Designing a minibinder for a Psychroflexus IPExxxVDY family protein

The site on this IPExxxVDY family protein from Psychroflexus poses a mixed chemical problem. Tyrosines on a helix and a phenylalanine on a strand offer aromatic surface, while nearby loops carry charged and polar groups. A binder must cover the rings while leaving those groups with hydrogen-bond partners.

Target sequence: MYKLKSLVLEDDFKLIGIHTSLEAYKLAYLINKHFSISFERATYDLDMTYKDSFAHFPLFNYYDQNWDCDMYLIANKFSDDVPNLKSSGSLFDEAQTETQTFYLFSSMKHIDYFIKVEDELDIFDSQHILKTINSIGRIKKAYLINNKSIKNPEYLIFK

Starting binder, 64 residues: MKVREFTAEEKADIAAKAAKLTEAELNDLEQTFLRLVFGPNFKNQPPEYEGLSKDEIIALMLVD

Computed backbone of the complex, before any changes:
């Protein structure tokens, strides 16, 4: 159960959803290039446990000196091959796998990535970042998400 | 390795882009990939990117 604490000033963040077929590393690279920033792969993924499986959602972080804000790039999807149990029941069967996709926020499966901007002073220019992201040719769409519509905001608390 | 094979058109485009880069720029692309995929302490070891050669990494970074 998530409890309210002084650190739950999460209403002081902006959230951007990104629709793209790009892999996480490639999206981070293109964003870094177009904004002249340096998203880096965090030392940990966002790990989620589902019954018989684990999902590891890539996470990138960056501190922006100009806006004095922490920024995060988070994958909403993780795909992994899992054993096909029907084909693994015989010693002589060829090993088979099936691709399974997991979502950090399953209510928003159309979003491939999020950018979270911890903007405590409400000074970050979200319209500038949106314009730049939408200009990247491999991005289908980027838009602001109402952060109060998120069912499990505790999934966006990093560190 | 689970990364897809590139078409002949993609391979030609990758080669053309790579030919415009210096060795230092190609090394920088490789290092950038390693940092973005594996992270600073290689704690993130996604199996689909294990065992890639430098040439394969460059192709992934340059492909459209």
């Amino acid at each position: 159960m998530y409890k309210l604490k002084s650190l739950v000033l999460e209403d002081d963040f902006k959230l951007i959803g990104i629709h793209t077929s790009l892999e996480a590393y490639k999206l981070a690279y293109l964003i870094n290039k177009h904004f002249s920033i340096s998203f880096e792969r965090a030392t940990y993924d966002l790990d989620m446990t589902y019954k018989d499986s684990f999902a590891h959602f890539p996470l990138f972080n960056y501190y922006d000196q100009n806006w004095d804000c922490d920024m995060y790039l988070i994958a909403n999807k993780f795909s992994d091959d899992v054993p096909n149990l029907k084909s693994s029941g015989s010693l002589f069967d060829e090993a088979q796998t099936e691709t399974q996709t997991f979502y950090l926020f399953s209510s928003m499966k159309h979003i491939d990535y999020f950018i979270k901007v911890e903007d405590e002073l409400d000074i970050f220019d979200s319209q500038h970042i949106l314009k730049t992201i939408n200009s990247i040719g491999r991005i289908k769409k980027a838009y602001l998400i109402n952060n109060k519509s998120i069912k499990n905001p505790e999934y966006l608390i990093f560190k | 390795m689970k990364v897809r094979e590139f078409t002949a058109e993609e391979k030609a485009d990758i080669a053309a882009k790579a030919a415009k880069l210096t060795e230092a720029e190609l090394n920088d692309l490789e290092q950038t990939f390693l940092r973005l995929v594996f992270g600073p302490n290689f704690k993130n070891q996604p199996p689909e990117y294990e065992g890639l050669s430098k040439d394969e990494i460059i192709a992934l970074m340059l492909v459209d």

All structures and binding effects here, however believable, are computed predictions and have not been measured. Every mutation is in the binder, and each variant is built on and compared with the current lead, initially the starting design.

1. What happens with K2L and K43R in loops and L36M in helix 2? Result: The variant ranks worse. Binder Leu2 cannot make the salt bridge that lysine formed with target Asp81, and binder Arg43 loses a faint contact with target Thr43. Binder Met36 keeps target Tyr25 and Phe60 but trades Tyr29 for Ala28. Either the lost charge pair or the altered packing could be responsible.

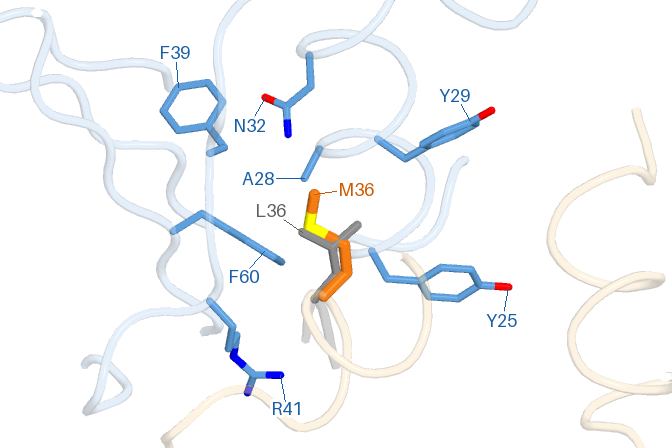
L36M near target Tyr25, Ala28, Tyr29 and Phe60, with the old side chain gray, the new one orange and target residues blue. Each close-up shows one of several predicted models, with close polar atoms joined by dashes; some don't hold up in repeat predictions, and the text doesn't count them.

2. How do L60R in helix 3 and V63N and D64F in the tail fare? Result: Computed binding is about unchanged. Binder Arg60 loses the backbone hydrogen bond to target Lys26, while binder Asn63 keeps its own. Binder Phe64 exchanges a backbone bond to target Arg138 for packing against Lys26, Tyr29 and Leu30, and binder Arg35 gains contacts with target Glu40 and Arg41. Gains and losses may cancel.

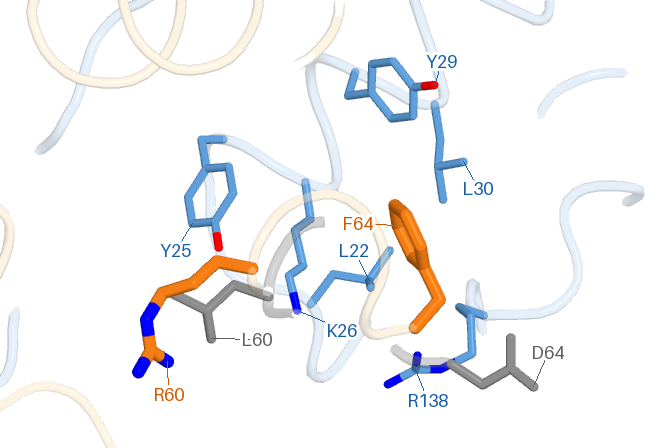
D64F and L60R with target Tyr25, Lys26, Tyr29, Leu30 and Arg138.

3. What follows from F33V in helix 2 and L60Y in helix 3? Result: The modelled interaction gets much weaker. Binder Phe33 lay against target Tyr25, which the shorter valine does not reach. The backbone bond from binder position 60 moves from target Lys26 to Tyr25, and binder Leu36 and Tyr49 both stop packing against Tyr25. Uncovering this ring is a likely cost.

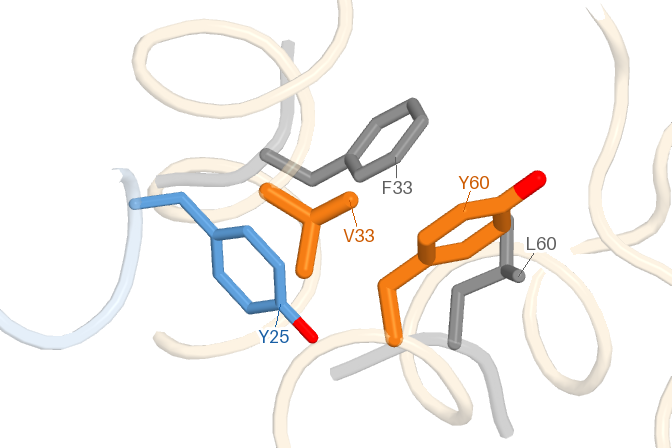
L60Y and F33V around target Tyr25, with the old binder laid onto the new pose.

4. What about F33T together with the loop mutations P40D and N41H? Result: Computed binding goes down sharply. Small, polar Thr33 in the binder loses target Tyr25, as does binder Tyr49, although binder Leu60 now meets it. Binder Asp40 and His41 both lose touch with target Thr43. The ring at position 33 again seems missed, but the loop changes may contribute.

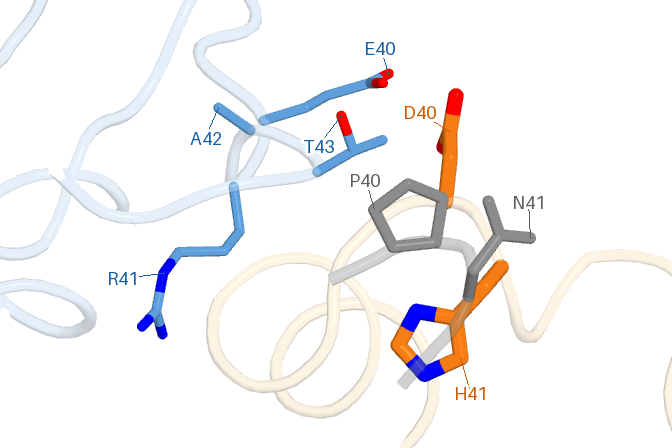
P40D and N41H beside target Glu40, Arg41, Ala42 and Thr43.

5. How does the complex respond to L34K in helix 2 and K43N and N44F in the following loop? Result: The modelled interaction gets stronger, and this variant becomes the current lead. Binder Asn44 touched only target Arg41, whereas Phe44 spreads across Arg41, Thr43, Tyr44 and Asp45. Binder Asn43 rests against target Thr43 and hydrogen-bonds to its backbone, where lysine only grazed it. Position 34 has no lasting contact either way. Broader coverage of the target loop probably helps, though no mutation is tested alone.

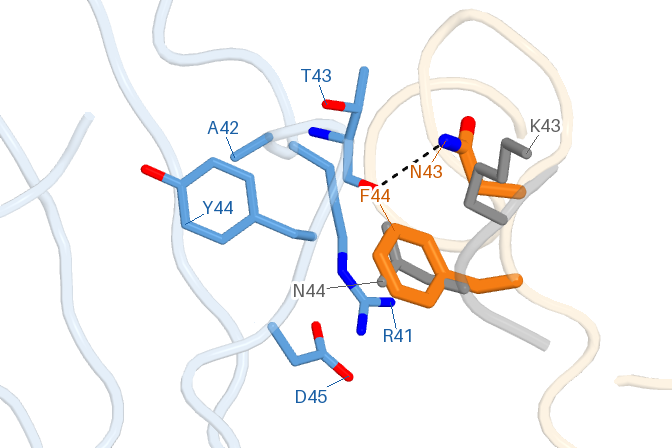
N44F and K43N with target Arg41, Thr43, Tyr44 and Asp45.

6. What do L29Y and F33M in helix 2 and V63M in the tail do? Result: They are predicted to destabilize the complex greatly. Binder position 29 loses target Tyr29, and the backbone bonds from binder position 63 to target Lys26 and binder Val37 to target Arg41 disappear. Binder Met33 reaches both target Tyr25 and Tyr29, and binder Glu48 gains a salt bridge to target Arg41, but these apparently do not compensate.

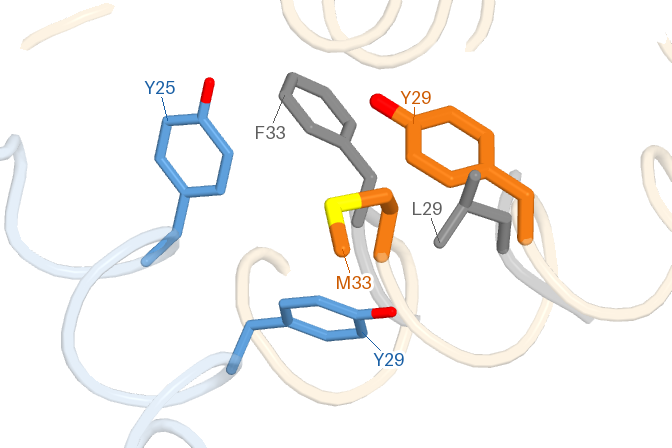
F33M and L29Y near target Tyr25 and Tyr29.

7. What is the effect of the loop mutations M1G and F42G? Result: The variant ranks better and takes over as the current lead. Neither position holds a contact with the target before or after, and binder Asp64 loses its backbone bond to target Arg138, so the contacts do not explain the gain. Glycine at 42 might let the binder loop settle more easily.

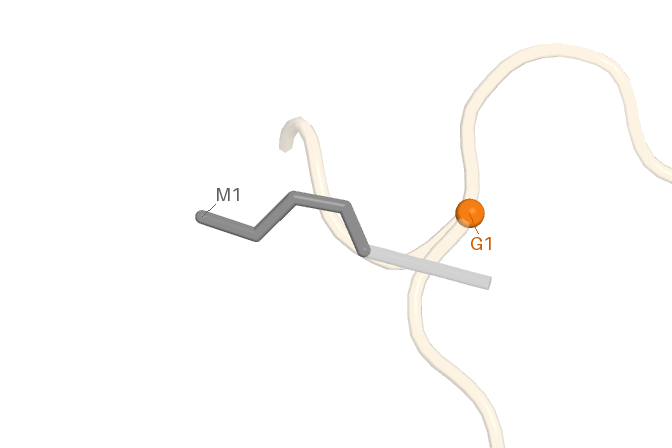
M1G, with the old binder laid onto the new pose and no target residue near enough to draw.

8. How do F33Y and L36I, both in helix 2, compare? Result: The predicted effect is strongly negative. Binder Tyr33 still meets target Tyr25, and binder Ile36 still meets target Tyr25, Tyr29 and Phe60. Only the packing between binder Asn43 and target Thr43 is lost, which hardly explains the drop. The added hydroxyl or isoleucine's branching next to the backbone may fit poorly.

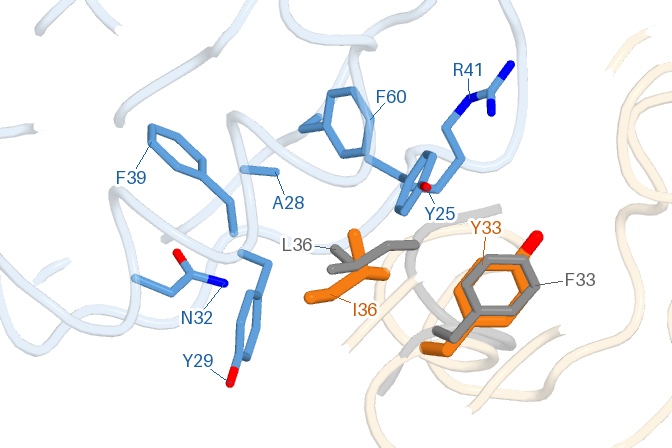
L36I and F33Y near target Tyr25, Tyr29 and Phe60.

9. What comes of N43Y in the loop, M61Q in helix 3 and V63E in the tail? Result: This variant ranks far worse. Binder Met61 lay against target Tyr25 and Tyr29, while the more polar glutamine only brushes Tyr29. Binder Glu63 loses the backbone bond to target Lys26, and binder Tyr43 stays against target Thr43. Losing nonpolar cover on the tyrosines is a plausible cause.

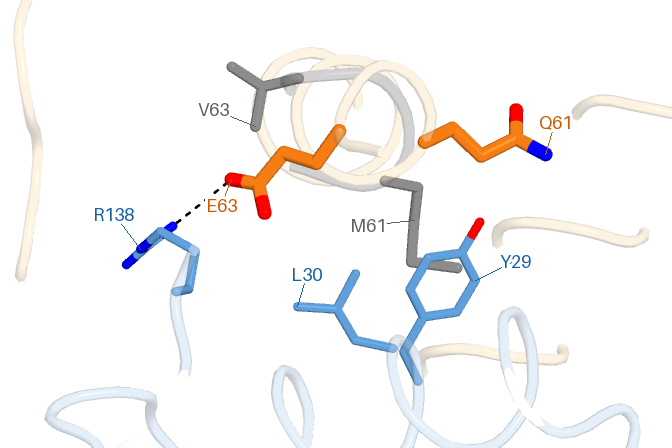
M61Q and V63E near target Tyr29, Leu30 and Arg138, with the old binder laid onto the new pose.

10. What happens with T32W in helix 2, Y49L in a loop and V63E in the tail? Result: Computed binding goes down. Binder Trp32 keeps target Tyr29 and adds Ser38, and this time binder Glu63 retains the bond to target Lys26. Binder Leu49, however, only skims target Tyr25, against which the tyrosine had packed. That loss may outweigh the tryptophan's extra reach.

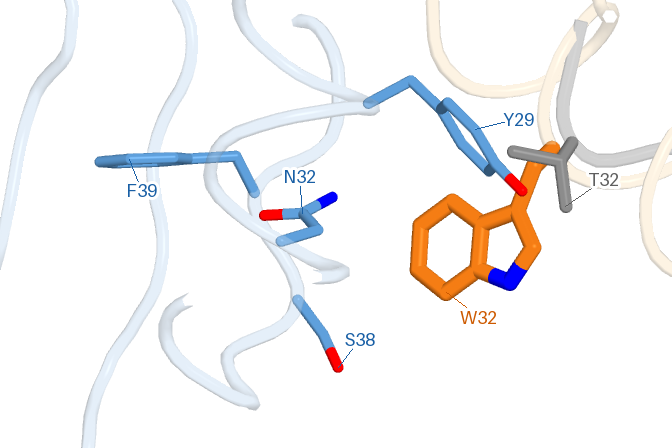
T32W with target Tyr29, Asn32, Ser38 and Phe39.

11. How do T32S in helix 2, F44D in the loop and L60H in helix 3 perform? Result: The modelled interaction gets weaker. Binder Ser32 and His60 preserve their contacts with target Tyr29 and Lys26, respectively. Binder Asp44 gives up the phenylalanine's broad coverage and only grazes target Thr43, perhaps because it is short and shares the charge of target Asp45. Binder Asn43 also slips off target Thr43, and binder Tyr49 off target Tyr25.

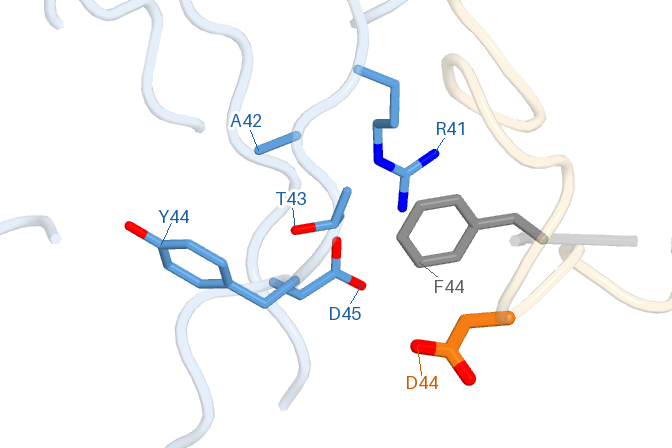
F44D beside target Arg41, Thr43, Tyr44 and Asp45.

12. What about L36F in helix 2 with F44Y in the loop? Result: The predicted effect is roughly neutral, so the current lead stays. Binder Phe36 keeps leucine's partners, adds target Ala28 and Glu40, and makes a backbone bond to target Arg41. Binder Arg35 gains a salt bridge to target Glu40. Binder Tyr44, though, touches target Arg41 and Asp45 only lightly, so a gain in the helix may offset a loss in the loop.

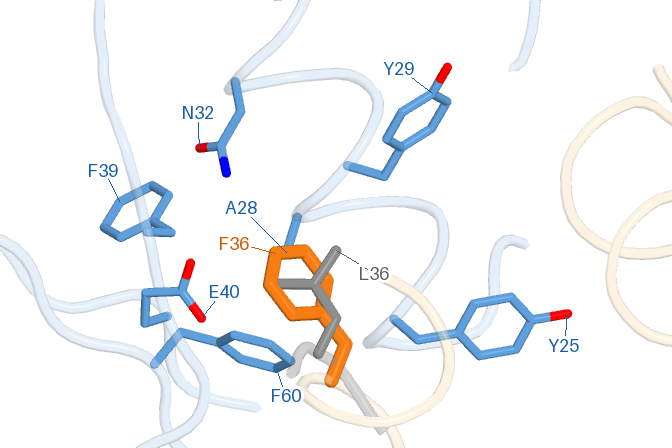
L36F among target Tyr25, Ala28, Tyr29, Glu40 and Phe60.

13. What follows from L36E in helix 2 and the loop mutations G39M and Y49V? Result: The variant ranks far worse, and it cannot be placed reliably on the target. In the current lead, binder Leu36 sits among target Tyr25, Tyr29 and Phe60, binder Tyr49 covers target Tyr25, and binder Gly39 skims target Arg41. Burying a carboxylate among those rings would be costly, but any of the mutations could contribute.

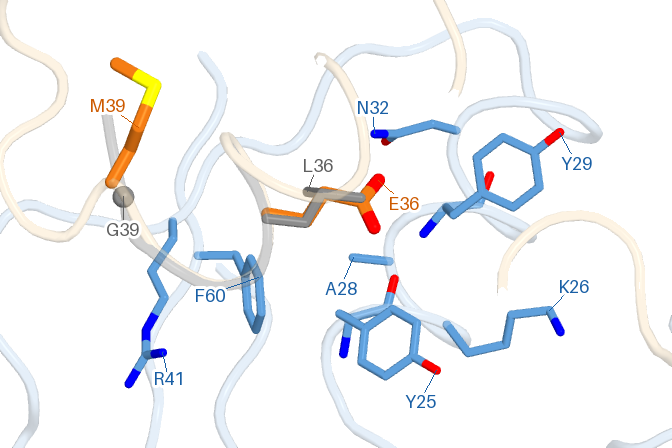
L36E and G39M near target Tyr25, Tyr29, Arg41 and Phe60, with the variant laid onto the earlier design's pose.

14. What do R35H in helix 2 and V63P in the tail do? Result: Computed binding falls steeply. Binder Arg35 only grazed target Arg41, while His35 forms a backbone bond with it and lies against target Glu40. Binder Pro63, which has no backbone NH, loses the bond to target Lys26. The pose shifts, parting binder Leu29, Leu36 and Val37 from target Tyr29, Tyr25 and Arg41, respectively. The new contacts appear to be a poor exchange.

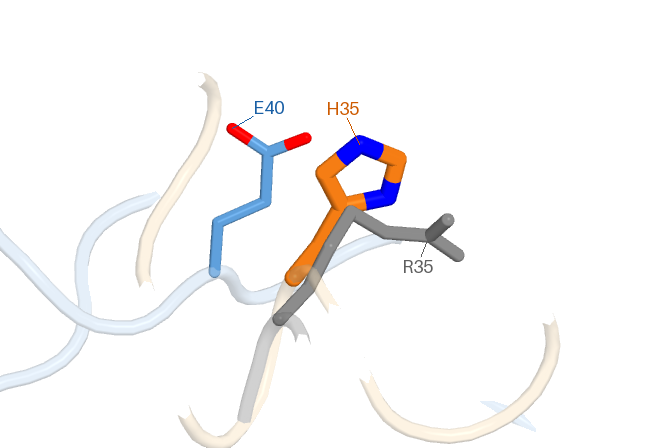
R35H beside target Glu40.

15. How do L29K in helix 2 and F44L in the loop fare? Result: The variant ranks about the same and is not carried forward. Binder Lys29 replaces packing against target Tyr29 with a hydrogen bond to it. Binder Leu44 covers the same stretch of target loop as phenylalanine did, suggesting that a sizeable nonpolar side chain can serve there without being aromatic.

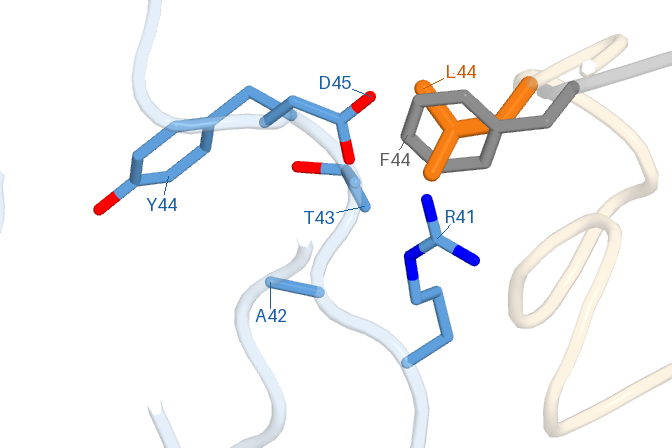
F44L with target Arg41, Thr43, Tyr44 and Asp45.

16. What is the effect of L29R in helix 2 and L60V in helix 3? Result: The modelled interaction gets far weaker, and no trustworthy pose emerges. In the current lead, binder Leu29 meets target Tyr29 and binder Leu60 makes a backbone bond to target Lys26. Lysine was tolerated at 29, so positive charge alone seems an unlikely cause. Arginine's bulk or valine's poorer fit in a helix might matter, but there are no reliable contacts to tell.

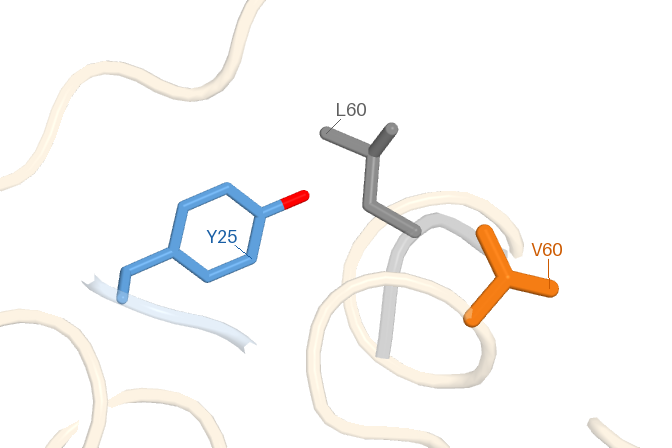
L60V near target Tyr25, with the variant laid onto the earlier design's pose.

The best design overall is variant 7, carrying M1G, L34K, F42G, K43N and N44F. It ranks far better than the start, and its interface is predicted with confidence.

Final sequence: GKVREFTAEEKADIAAKAAKLTEAELNDLEQTFKRLVFGPNGNFQPPEYEGLSKDEIIALMLVD

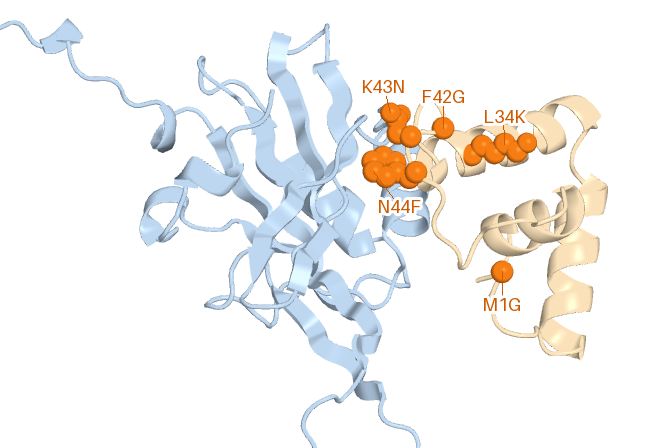
The final complex, with the target pale blue, the binder pale orange and side chains that differ from the start as orange spheres.

The predictions favor a binder that keeps target Tyr25 and Tyr29 covered, chiefly through binder Phe33, Leu36, Tyr49 and Met61, supported by Leu29, Thr32 and Val37. Every variant replacing Phe33 ranks far worse, though each carries other mutations too. Binder position 36 suits leucine or possibly phenylalanine, and position 29 appears to accept lysine.

Along the target loop from Arg41 to Asp45, they favor phenylalanine or leucine at binder position 44, with asparagine at 43 and glycine at 42 as in the best design. They also favor keeping the backbone hydrogen bonds from binder Val37 to target Arg41 and from binder positions 60 and 63 to target Lys26. They disfavor variants with smaller side chains at binder positions 33 or 49, acidic ones at 36 or 44, glutamine at 61 or proline at 63. Extra contacts elsewhere seldom seem to repay disturbing the packing around the target's tyrosines.